Reading a nanobody interface on an SLH domain

The last residue of this target chain is an arginine, and it sits in the interface itself. A long, positively charged side chain at a loose chain end might look like a poor place to hold on to, but its backbone offers hydrogen-bonding groups that do not depend on the side chain at all. Near this tail lie the other parts of the site: a helix with a greasy face of leucines and valines, a short leucine-glycine-leucine stretch, and a turn containing alanine and glycine.

The target was an SLH domain-containing protein from Bacillota; SLH domains commonly anchor proteins to the bacterial cell surface. The binder was a nanobody, a single antibody domain that reaches its target mainly through three loops, CDR1, CDR2 and CDR3. Every structure and every outcome described here was computed by a structure prediction model; none was measured in an assay. Residues are numbered sequentially along each chain, not by an antibody scheme.

Target sequence: MFAVFATRPLPPLADIAGHWGRDSIRTLAGMGIVSGFPDGNFKPNAGVTRAEFVSMLTRALGLSANPGAAAKFRDVDGWAQGPIGAAMEAGIIAGYADYTFDGTRRITRAEMAVILQRVLAKVLVSVTRTAEAEFADVKTFPAWAADGIRAASRAGLVRGFHDRTFRPDNTTTRAETAAMLYRLIAER
Starting binder sequence: QVQLVESGGGLVQAGGSLRLSCAASGYGFRIIASGWFRQAPGKEREGVAAMMWGTGVTLYADSVKGRFTISRDKGKNTVYLQMDSLKPEDTATYYCAALLIIKGKGLRDQWGQGTQVTVSS

Backbone model:
């Protein structure tokens, strides 16, 4: 909800100049998919909330806002209704059994991977029987996320760390989100 | 509005080669990913090969790895499956599928009608 909406070009994002995600962030910002904050920073290492992640993803996918589809959630209102409703209609997110989305909680890397699996679900990820090396921390993968982590990693959308771990419970940063979205929609 | 059209199937002897094509026709779309699937009579449809257009990553089923190659021509919105060293068990109807962003509609998956590949002994 800290999107900057202006009729002029936004100031340069001061805090990404030396950041590994700079090029992805700049490209996506120019496309209107991600935005900096009013103070001129992007905050590349900050965590992303579930609602913020879905908002960026729906813009990347060209989905039209659908606030009516978000009406079933008792905890989704304001700016988040459009993007969450769009993602619900597209079938790429699901809420909880108690009719909540929990949009203000920081999204984990495992949750991000599952959403990406749903984006890819019917076309790519059926080629899953290859016995490739697992992440070093595969024992920590929640059962609900294991397939999603493998699918997103094999598609090249998410990456492990240098120690070959995935770290499913880590919060996803704004830079990681931008890099993943760039990989998803960039034409090479 | 967007159609996927497969071509290049046919009858071939074991050890031979075929190249399948899948052209996406229409306008106002972007291809996120492409895949080839196959279904033999009495069996479930299975994925054969896939390609992410943004990352260039390719994925193959174990049964075809080393023999089949997926590729694309971005200018023609066309994906190919080069099938070498064909075996009778490769006999199936082959389907192209794509994950698309369609202007005005957003994310959609699209499937072709299929093309028959028959590999004789």
């Amino acid at each position: 909800m800290f999107a900057v909406f202006a009729t002029r070009p936004l100031p340069p994002l001061a805090d990404i100049a030396g950041h590994w995600g700079r090029d992805s962030i700049r490209t996506l910002a120019g496309m209107g998919i991600v935005s900096g904050f009013p103070d001129g920073n992007f905050k590349p290492n900050a965590g992303v909330t579930r609602a913020e992640f879905v908002s960026m993803l729906t813009r990347a996918l060209g989905l039209s806002a659908n606030p009516g589809a978000a009406a079933k959630f008792r905890d989704v209102d304001g700016w988040a209704q459009g993007p969450i409703g769009a993602a619900m209609e597209a079938g790429i997110i699901a809420g909880y059994a108690d009719y909540t989305f929990d949009g203000t909680r920081r999204i984990t890397r495992a949750e991000m991977a599952v959403i990406l699996q749903r984006v890819l679900a019917k076309v790519l990820v059926s080629v899953t029987r290859t016995a490739e090396a697992e992440f070093a921390d595969v024992k920590t993968f929640p059962a609900w996320a294991a397939d999603g982590i493998r699918a997103a990693s094999r598609a090249g959308l998410v990456r492990g760390f240098h120690d070959r771990t995935f770290r499913p419970d880590n919060t996803t940063t704004r830079a990681e989100t931008a890099a993943m979205l760039y990989r998803l929609i960039a034409e090479r | 509005q967007v159609q996927l059209v497969e071509s290049g199937g046919g009858l071939v002897q074991a050890g031979g080669s075929l190249r399948l094509s899948c052209a996406a026709s229409g306008y106002g779309f972007r291809i996120i990913a492409s895949g080839w699937f196959r279904q033999a009579p009495g069996k479930e449809r299975e994925g054969v090969a896939a390609m992410m257009w943004g990352t260039g990553v390719t994925l193959y089923a174990d049964s075809v790895k080393g023999r089949f190659t997926i590729s694309r021509d971005k200018g023609k919105n066309t994906v190919y499956l080069q099938m070498d060293s064909l075996k009778p068990e490769d006999t199936a109807t082959y389907y192209c599928a794509a994950l698309l962003i369609i202007k005005g509609k957003g994310l959609r998956d699209q499937w072709g009608q299929g093309t028959q590949v028959t590999v004789s002994s």

In the starting design, binder Ala33 in CDR1 and Met52 in CDR2 lay against target Leu124, on the greasy helix. Leu99 in CDR3 reached Val119, Leu120 and Val123 of the same helix, while Ile101 and Leu107, also in CDR3, met target Leu61. At the chain end, the side chain of binder Arg30 hydrogen-bonded to the backbone of target Ile185, and that of Lys74, a framework residue, to the backbone of Arg188. This design was the first reference.

The first mutant carried the substitution Gly106 to Glu in CDR3. Within the binder, this change was predicted to decrease affinity for the target greatly, and the reference stayed as it was. Gly106 had only grazed target Leu61, Gly62 and Leu63. Glu106 still made only slight contact, with Gly62 and Leu63. A likely reason is size: the new side chain added bulk at a close approach without earning any firm contact in return.

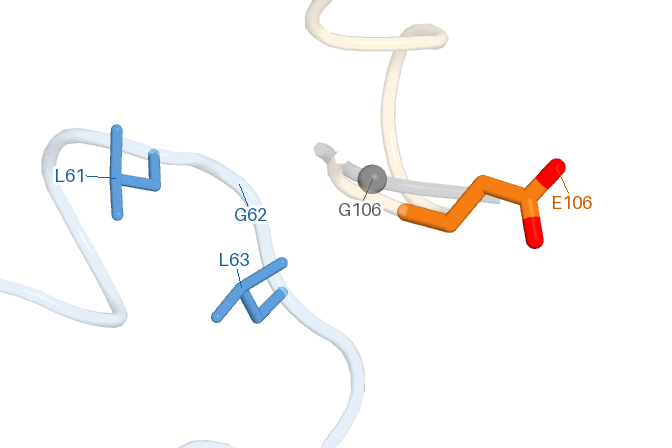
Close-up of Gly106 to Glu, with the old side chain in gray, the new one in orange and target residues Leu61, Gly62 and Leu63 in blue. Each close-up shows one of several predicted models, with close polar atoms joined by dashes; the text goes by what most predictions agree on, which may be fewer bonds.

The next mutant carried Ala33 to Asp in CDR1. In relation to the reference, the binder was predicted to be severely impaired in binding, and the substitution was dropped. Ala33 had rested against target Leu124. With Asp33 the model could not place the binder reliably, so there were no new contacts to interpret. The probable reason is charge: an acid was put where the neighboring target side chains are nonpolar.

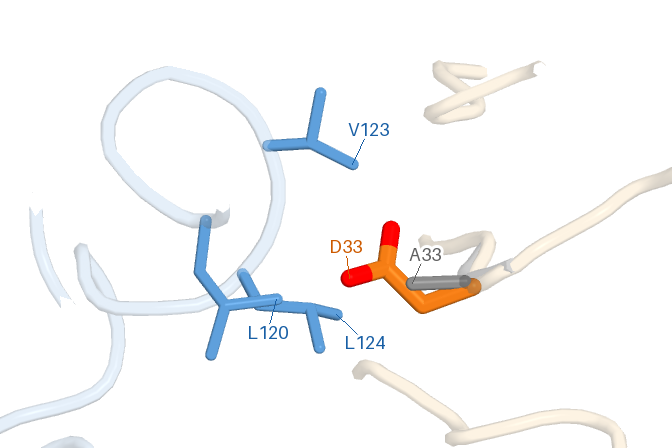
Close-up of Ala33 to Asp, the variant laid onto the earlier design's pose, with target residues Leu120, Val123 and Leu124.

Leu99 to Phe, in CDR3, was looked at next, and the predicted call was a large reduction in binding. The reference was kept. Leu99 had touched target Val119, Leu120 and Val123. Phe99 kept the first two and lost Val123. Both side chains are hydrophobic, so greasiness alone was not enough; the larger, flat ring presumably suited this patch less well than the leucine did.

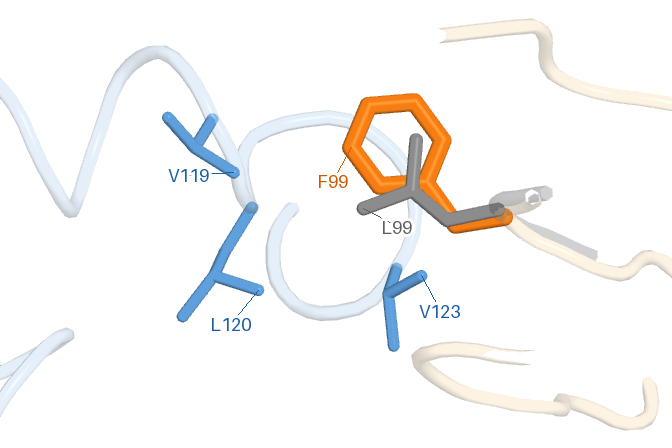
Close-up of Leu99 to Phe, with target residues Val119, Leu120 and Val123.

Trp53 to Ser, in CDR2, came next. Its effect on target engagement was predicted to be an improvement over the reference, so Ser53 was carried forward. Trp53 had made only passing contact with target Ala186 and Arg188. With Ser53, the binder backbone at this position hydrogen-bonded to the backbone of Arg188, and neighboring Gly54 did the same with Ala186. Lys74 switched its hydrogen bond from the backbone of Arg188 to that of Glu187, and Ala50 lost its contact with Leu124. The smaller side chain may have let the loop settle closer to the chain end.

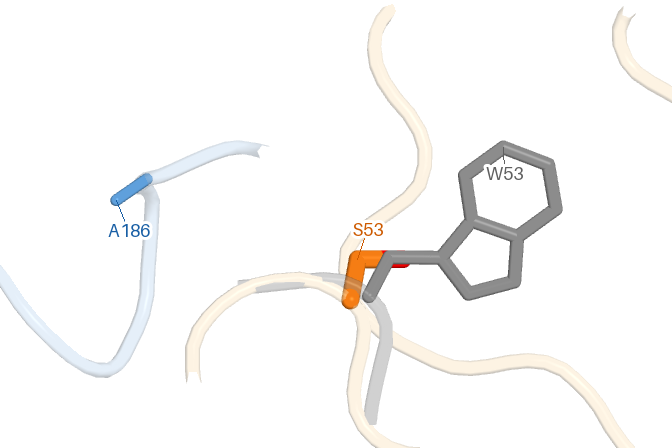
Close-up of Trp53 to Ser, with target residue Ala186.

On the reference with Ser53, the next mutant carried Ile101 to Thr in CDR3. This change was predicted to decrease the binder's affinity for the target, and it was not kept. Ile101 had lain against target Leu61, and Thr101 still did; Ala50 even regained contact with Leu124. The contact list therefore shows no clear loss. Threonine is smaller and more polar than isoleucine, which probably made it a weaker partner for a leucine.

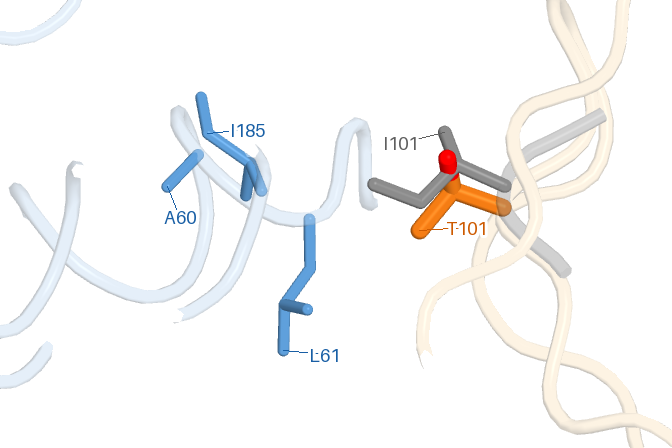
Close-up of Ile101 to Thr, with target residues Ala60, Leu61 and Ile185.

Leu107 to Trp, in CDR3, followed. Carrying it, the binder was predicted to be about unchanged in binding, and the reference stayed. Leu107 had touched only target Leu61. Trp107 reached Leu61, Leu63, Ala90, Ile92 and Val119, while Ala50 gained Leu124, Ile101 gained Ile185, and the backbone of Gly106 hydrogen-bonded to that of Gly62. So many added contacts without a predicted gain are a useful warning: counting contacts is not the same as estimating affinity, and the contacts do not say what offset them.

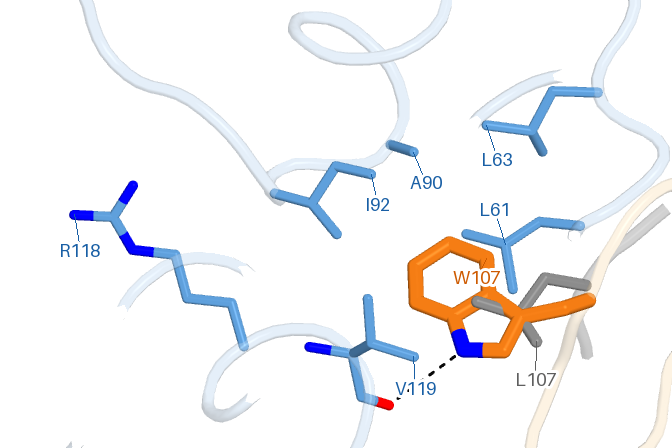
Close-up of Leu107 to Trp, with target residues Leu61, Leu63, Ala90, Ile92, Arg118 and Val119.

Arg30 to Tyr, in CDR1, was examined next, and the predicted call was reduced binding. The reference kept its arginine. The Arg30 side chain had hydrogen-bonded to the backbone of target Ile185 and lain against Glu187. Tyr30 touched Met1, Phe2, Ile185 and Glu187, and its side chain hydrogen-bonded to the backbone of Ile185, Ala186 and Glu187. Lys74 moved its own hydrogen bond from the backbone of Glu187 back to that of Arg188. On paper the tyrosine did more; what it lacked was a positive charge beside the acidic Glu187, which may be why it fared worse.

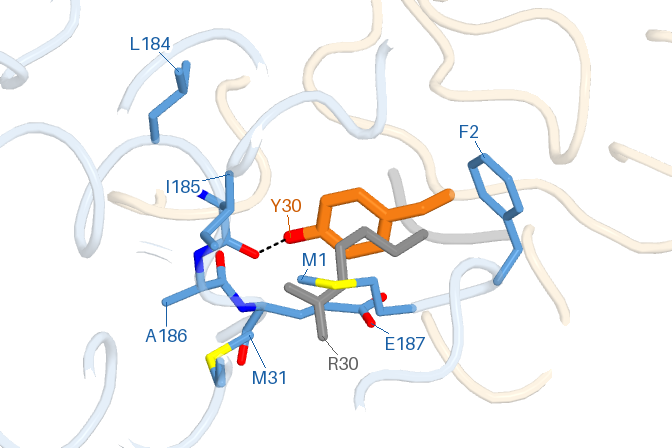
Close-up of Arg30 to Tyr, with target residues Met1, Phe2, Met31, Leu184, Ile185, Ala186 and Glu187.

The next mutant returned to CDR3 with Leu107 to Ile. Within the binder, this change was predicted to leave affinity for the target about the same, so the reference was unchanged. Ile107 kept the contact with target Leu61 and added a hydrogen bond between the two backbones, and Ala50 again met Leu124. Leucine and isoleucine are alike in size and greasiness, which fits the flat result. Together with the tryptophan mutant, it suggests that this position tolerates different hydrophobic side chains.

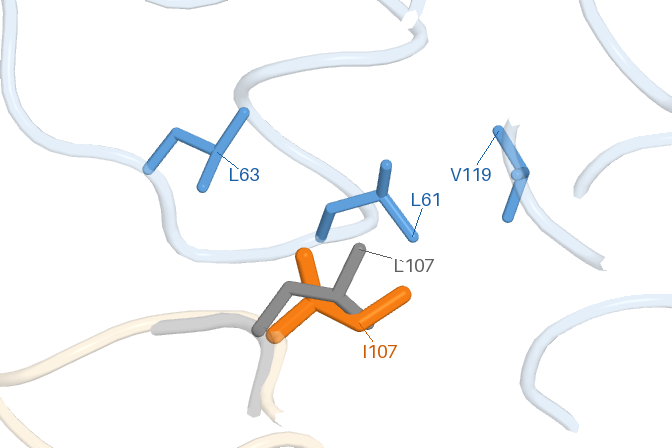
Close-up of Leu107 to Ile, with target residues Leu61, Leu63 and Val119.

Gly54 to Glu, in CDR2, was next. Its effect on target engagement was predicted to be a reduction relative to the reference, and glycine was retained. The backbone of Gly54 had hydrogen-bonded to that of target Ala186. Glu54 instead laid its side chain against Arg183, Ala186 and Arg188, and both that bond and the one between Ser53 and Arg188 disappeared. Lys74 gained a hydrogen bond to the backbone of Arg188, and Leu107 one with Leu61, backbone to backbone. An acid near two arginines sounds favorable, but it apparently did not repay the lost backbone pairing.

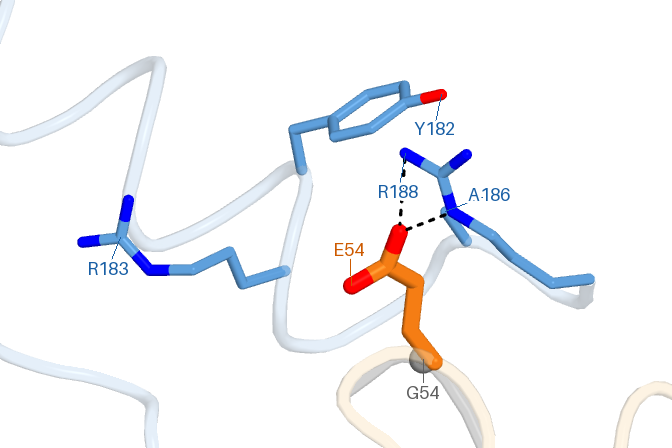
Close-up of Gly54 to Glu, with target residues Tyr182, Arg183, Ala186 and Arg188.

One residue along CDR2, the next mutant carried Thr55 to Asp. In relation to the reference, the binder was predicted to be impaired in binding, and threonine stayed. The Thr55 side chain had hydrogen-bonded to the backbone of target Ala155 and touched Gly156 and Arg183, while its backbone bonded to Arg188. Asp55 formed a salt bridge with Arg159 and still touched Arg183, but the other contacts were gone, as were those of Lys74 with Glu187. The single new charge pair probably could not make up for the several contacts given up.

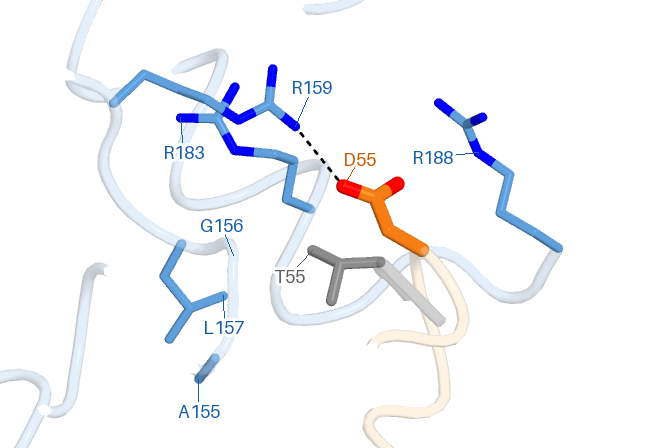
Close-up of Thr55 to Asp, with target residues Ala155, Gly156, Leu157, Arg159, Arg183 and Arg188.

Asp109 to Ala, in CDR3, was looked at next, and the predicted call was enhanced binding. Ala109 joined Ser53 in the reference. Asp109 had lain against target Lys122, and Ala109 still did. The only contact gained was a backbone-to-backbone hydrogen bond between Leu107 and Leu61. The contacts do not explain this result well: removing an acid beside a lysine might have been expected to hurt, and the same Leu107 bond had appeared in mutants that were no better.

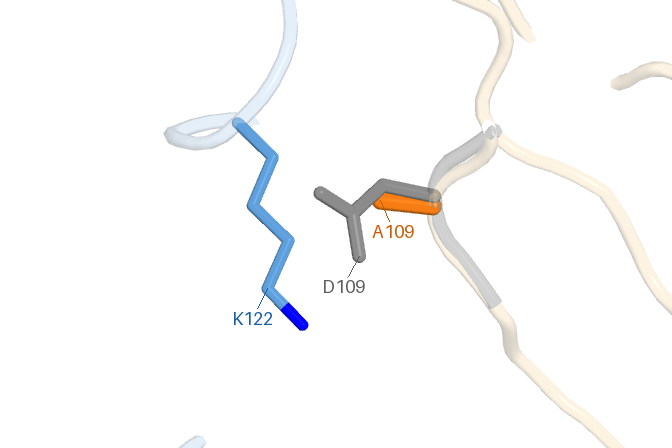
Close-up of Asp109 to Ala, with target residue Lys122.

The next mutant revisited CDR1 with Ala33 to Leu. Within the binder, this change was predicted to increase affinity for the target, and Leu33 was carried forward alongside Ser53 and Ala109. In that reference Ala33 had only brushed target Val123. Leu33 made firm contact with Leu120, Val123 and Leu124, at the cost of a contact between Leu59 and Val127. The inference is straightforward: a larger nonpolar side chain covered more of a nonpolar surface.

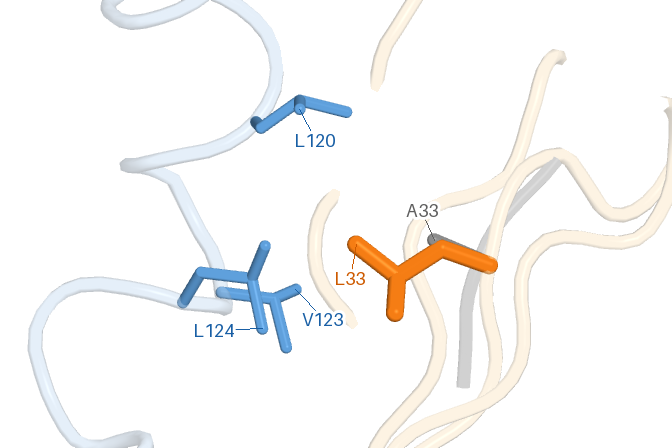
Close-up of Ala33 to Leu, with target residues Leu120, Val123 and Leu124.

The same position was then changed again, Leu33 to Lys. Carrying it, the binder was predicted to be impaired in binding, and leucine was kept. Lys33 gave up Leu120, Val123 and Leu124 as side-chain neighbors. It hydrogen-bonded to the backbone of Val123 and lay against Val125, while Phe37 gained Leu124. Lysine is long enough to reach, but its charge is a likely handicap here, as the charge of aspartate may have been.

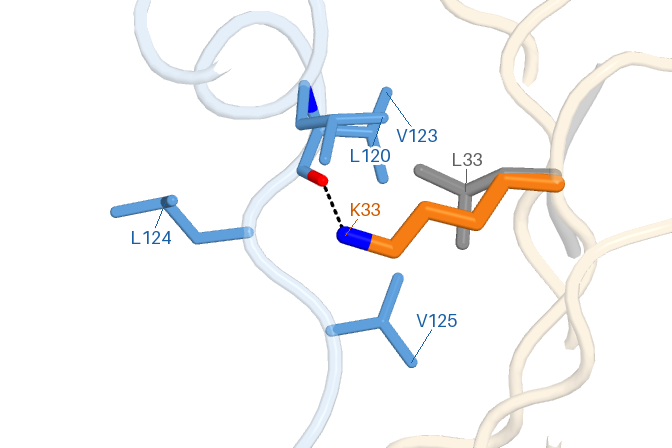
Close-up of Leu33 to Lys, with target residues Leu120, Val123, Leu124 and Val125.

Ile101 to Phe, in CDR3, came next. Its effect on target engagement was predicted to be a large reduction relative to the reference, and isoleucine stayed. Ile101 now touched both target Leu61 and Ile185. Phe101 held on to Leu61 and met Gly62 but lost Ile185, and Arg30 lost its contact with Ile185 too. Phenylalanine is greasy enough, so its larger size is the likelier problem.

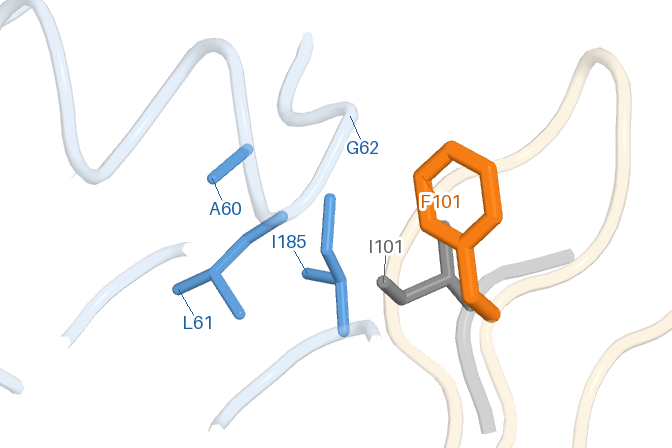
Close-up of Ile101 to Phe, with target residues Ala60, Leu61, Gly62 and Ile185.

In CDR2, the next mutant carried Gly56 to Glu. The change was predicted to leave the binder's affinity for the target about the same, and the reference was not altered. Gly56 had made only slight contact with target Arg188. Glu56 lay against that arginine, and Leu59 gained Thr128. Opposite charges were brought together, yet no gain was predicted; the contacts do not show why.

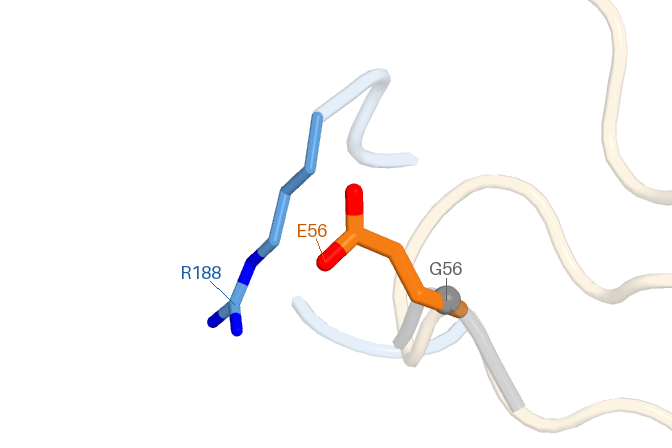
Close-up of Gly56 to Glu, with target residue Arg188.

Gly106 to Trp, in CDR3, was then examined, and the predicted call was a large reduction in binding. The reference kept its glycine. Gly106 had grazed target Leu61 and Gly62; Trp106 only grazed Gly62, and Arg30 lost its contact with Ile185. Because an uncharged side chain failed here as glutamate had, added size is a more economical explanation than charge.

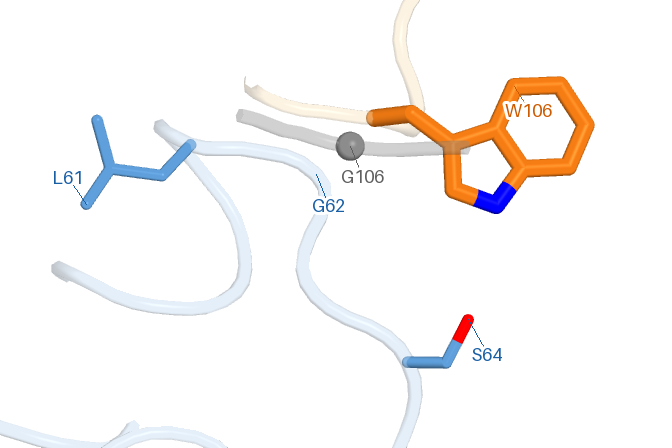
Close-up of Gly106 to Trp, with target residues Leu61, Gly62 and Ser64.

The best design overall was therefore the reference carrying Ser53, Ala109 and Leu33. It was predicted to bind far better than the starting design, and its modelled interface was confident.

Final binder sequence: QVQLVESGGGLVQAGGSLRLSCAASGYGFRIILSGWFRQAPGKEREGVAAMMSGTGVTLYADSVKGRFTISRDKGKNTVYLQMDSLKPEDTATYYCAALLIIKGKGLRAQWGQGTQVTVSS

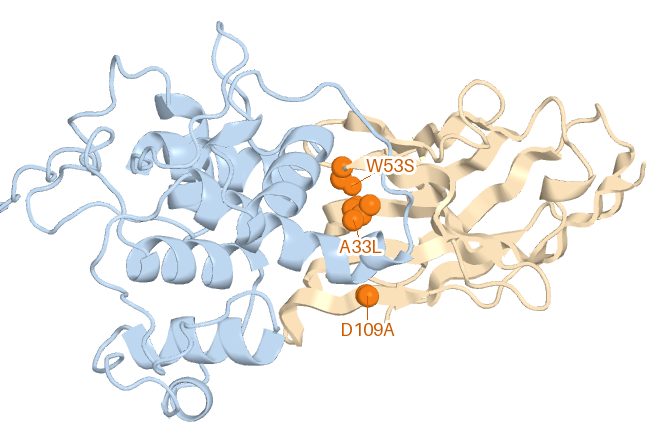
The whole final complex, with the target in pale blue, the binder in pale orange and the side chains that differ from the start as orange spheres.

What does this target want from a binder? On the greasy helix, the predictions favor uncharged, hydrophobic side chains of the right size. Position 33 did best with leucine, and both charged residues tried there fared worse. Position 99 favored leucine over phenylalanine. Around target Leu61, position 101 favored isoleucine over both threonine and phenylalanine, while position 107 accepted leucine, isoleucine or tryptophan about equally.

At the chain end, the predictions favor a compact CDR2 loop that pairs with the target's backbone: serine rather than tryptophan at 53, glycine at 54 and threonine at 55. Arginine at 30 did better than tyrosine, and Lys74, which was never varied, contacted the same region throughout most of the series. Met52, Val57 and Leu59 also lay against the target in the final model, but they were not tested either.

The predictions advise against filling Gly106, against charge at position 33, and against trading CDR2's backbone hydrogen bonds for a new acidic contact with an arginine. Alanine was favored over aspartate at 109, though the reason remains unclear. The broader lesson is to ask what a substitution gives up as well as what it gains, and to remember that a longer list of contacts did not reliably mean a better predicted binder.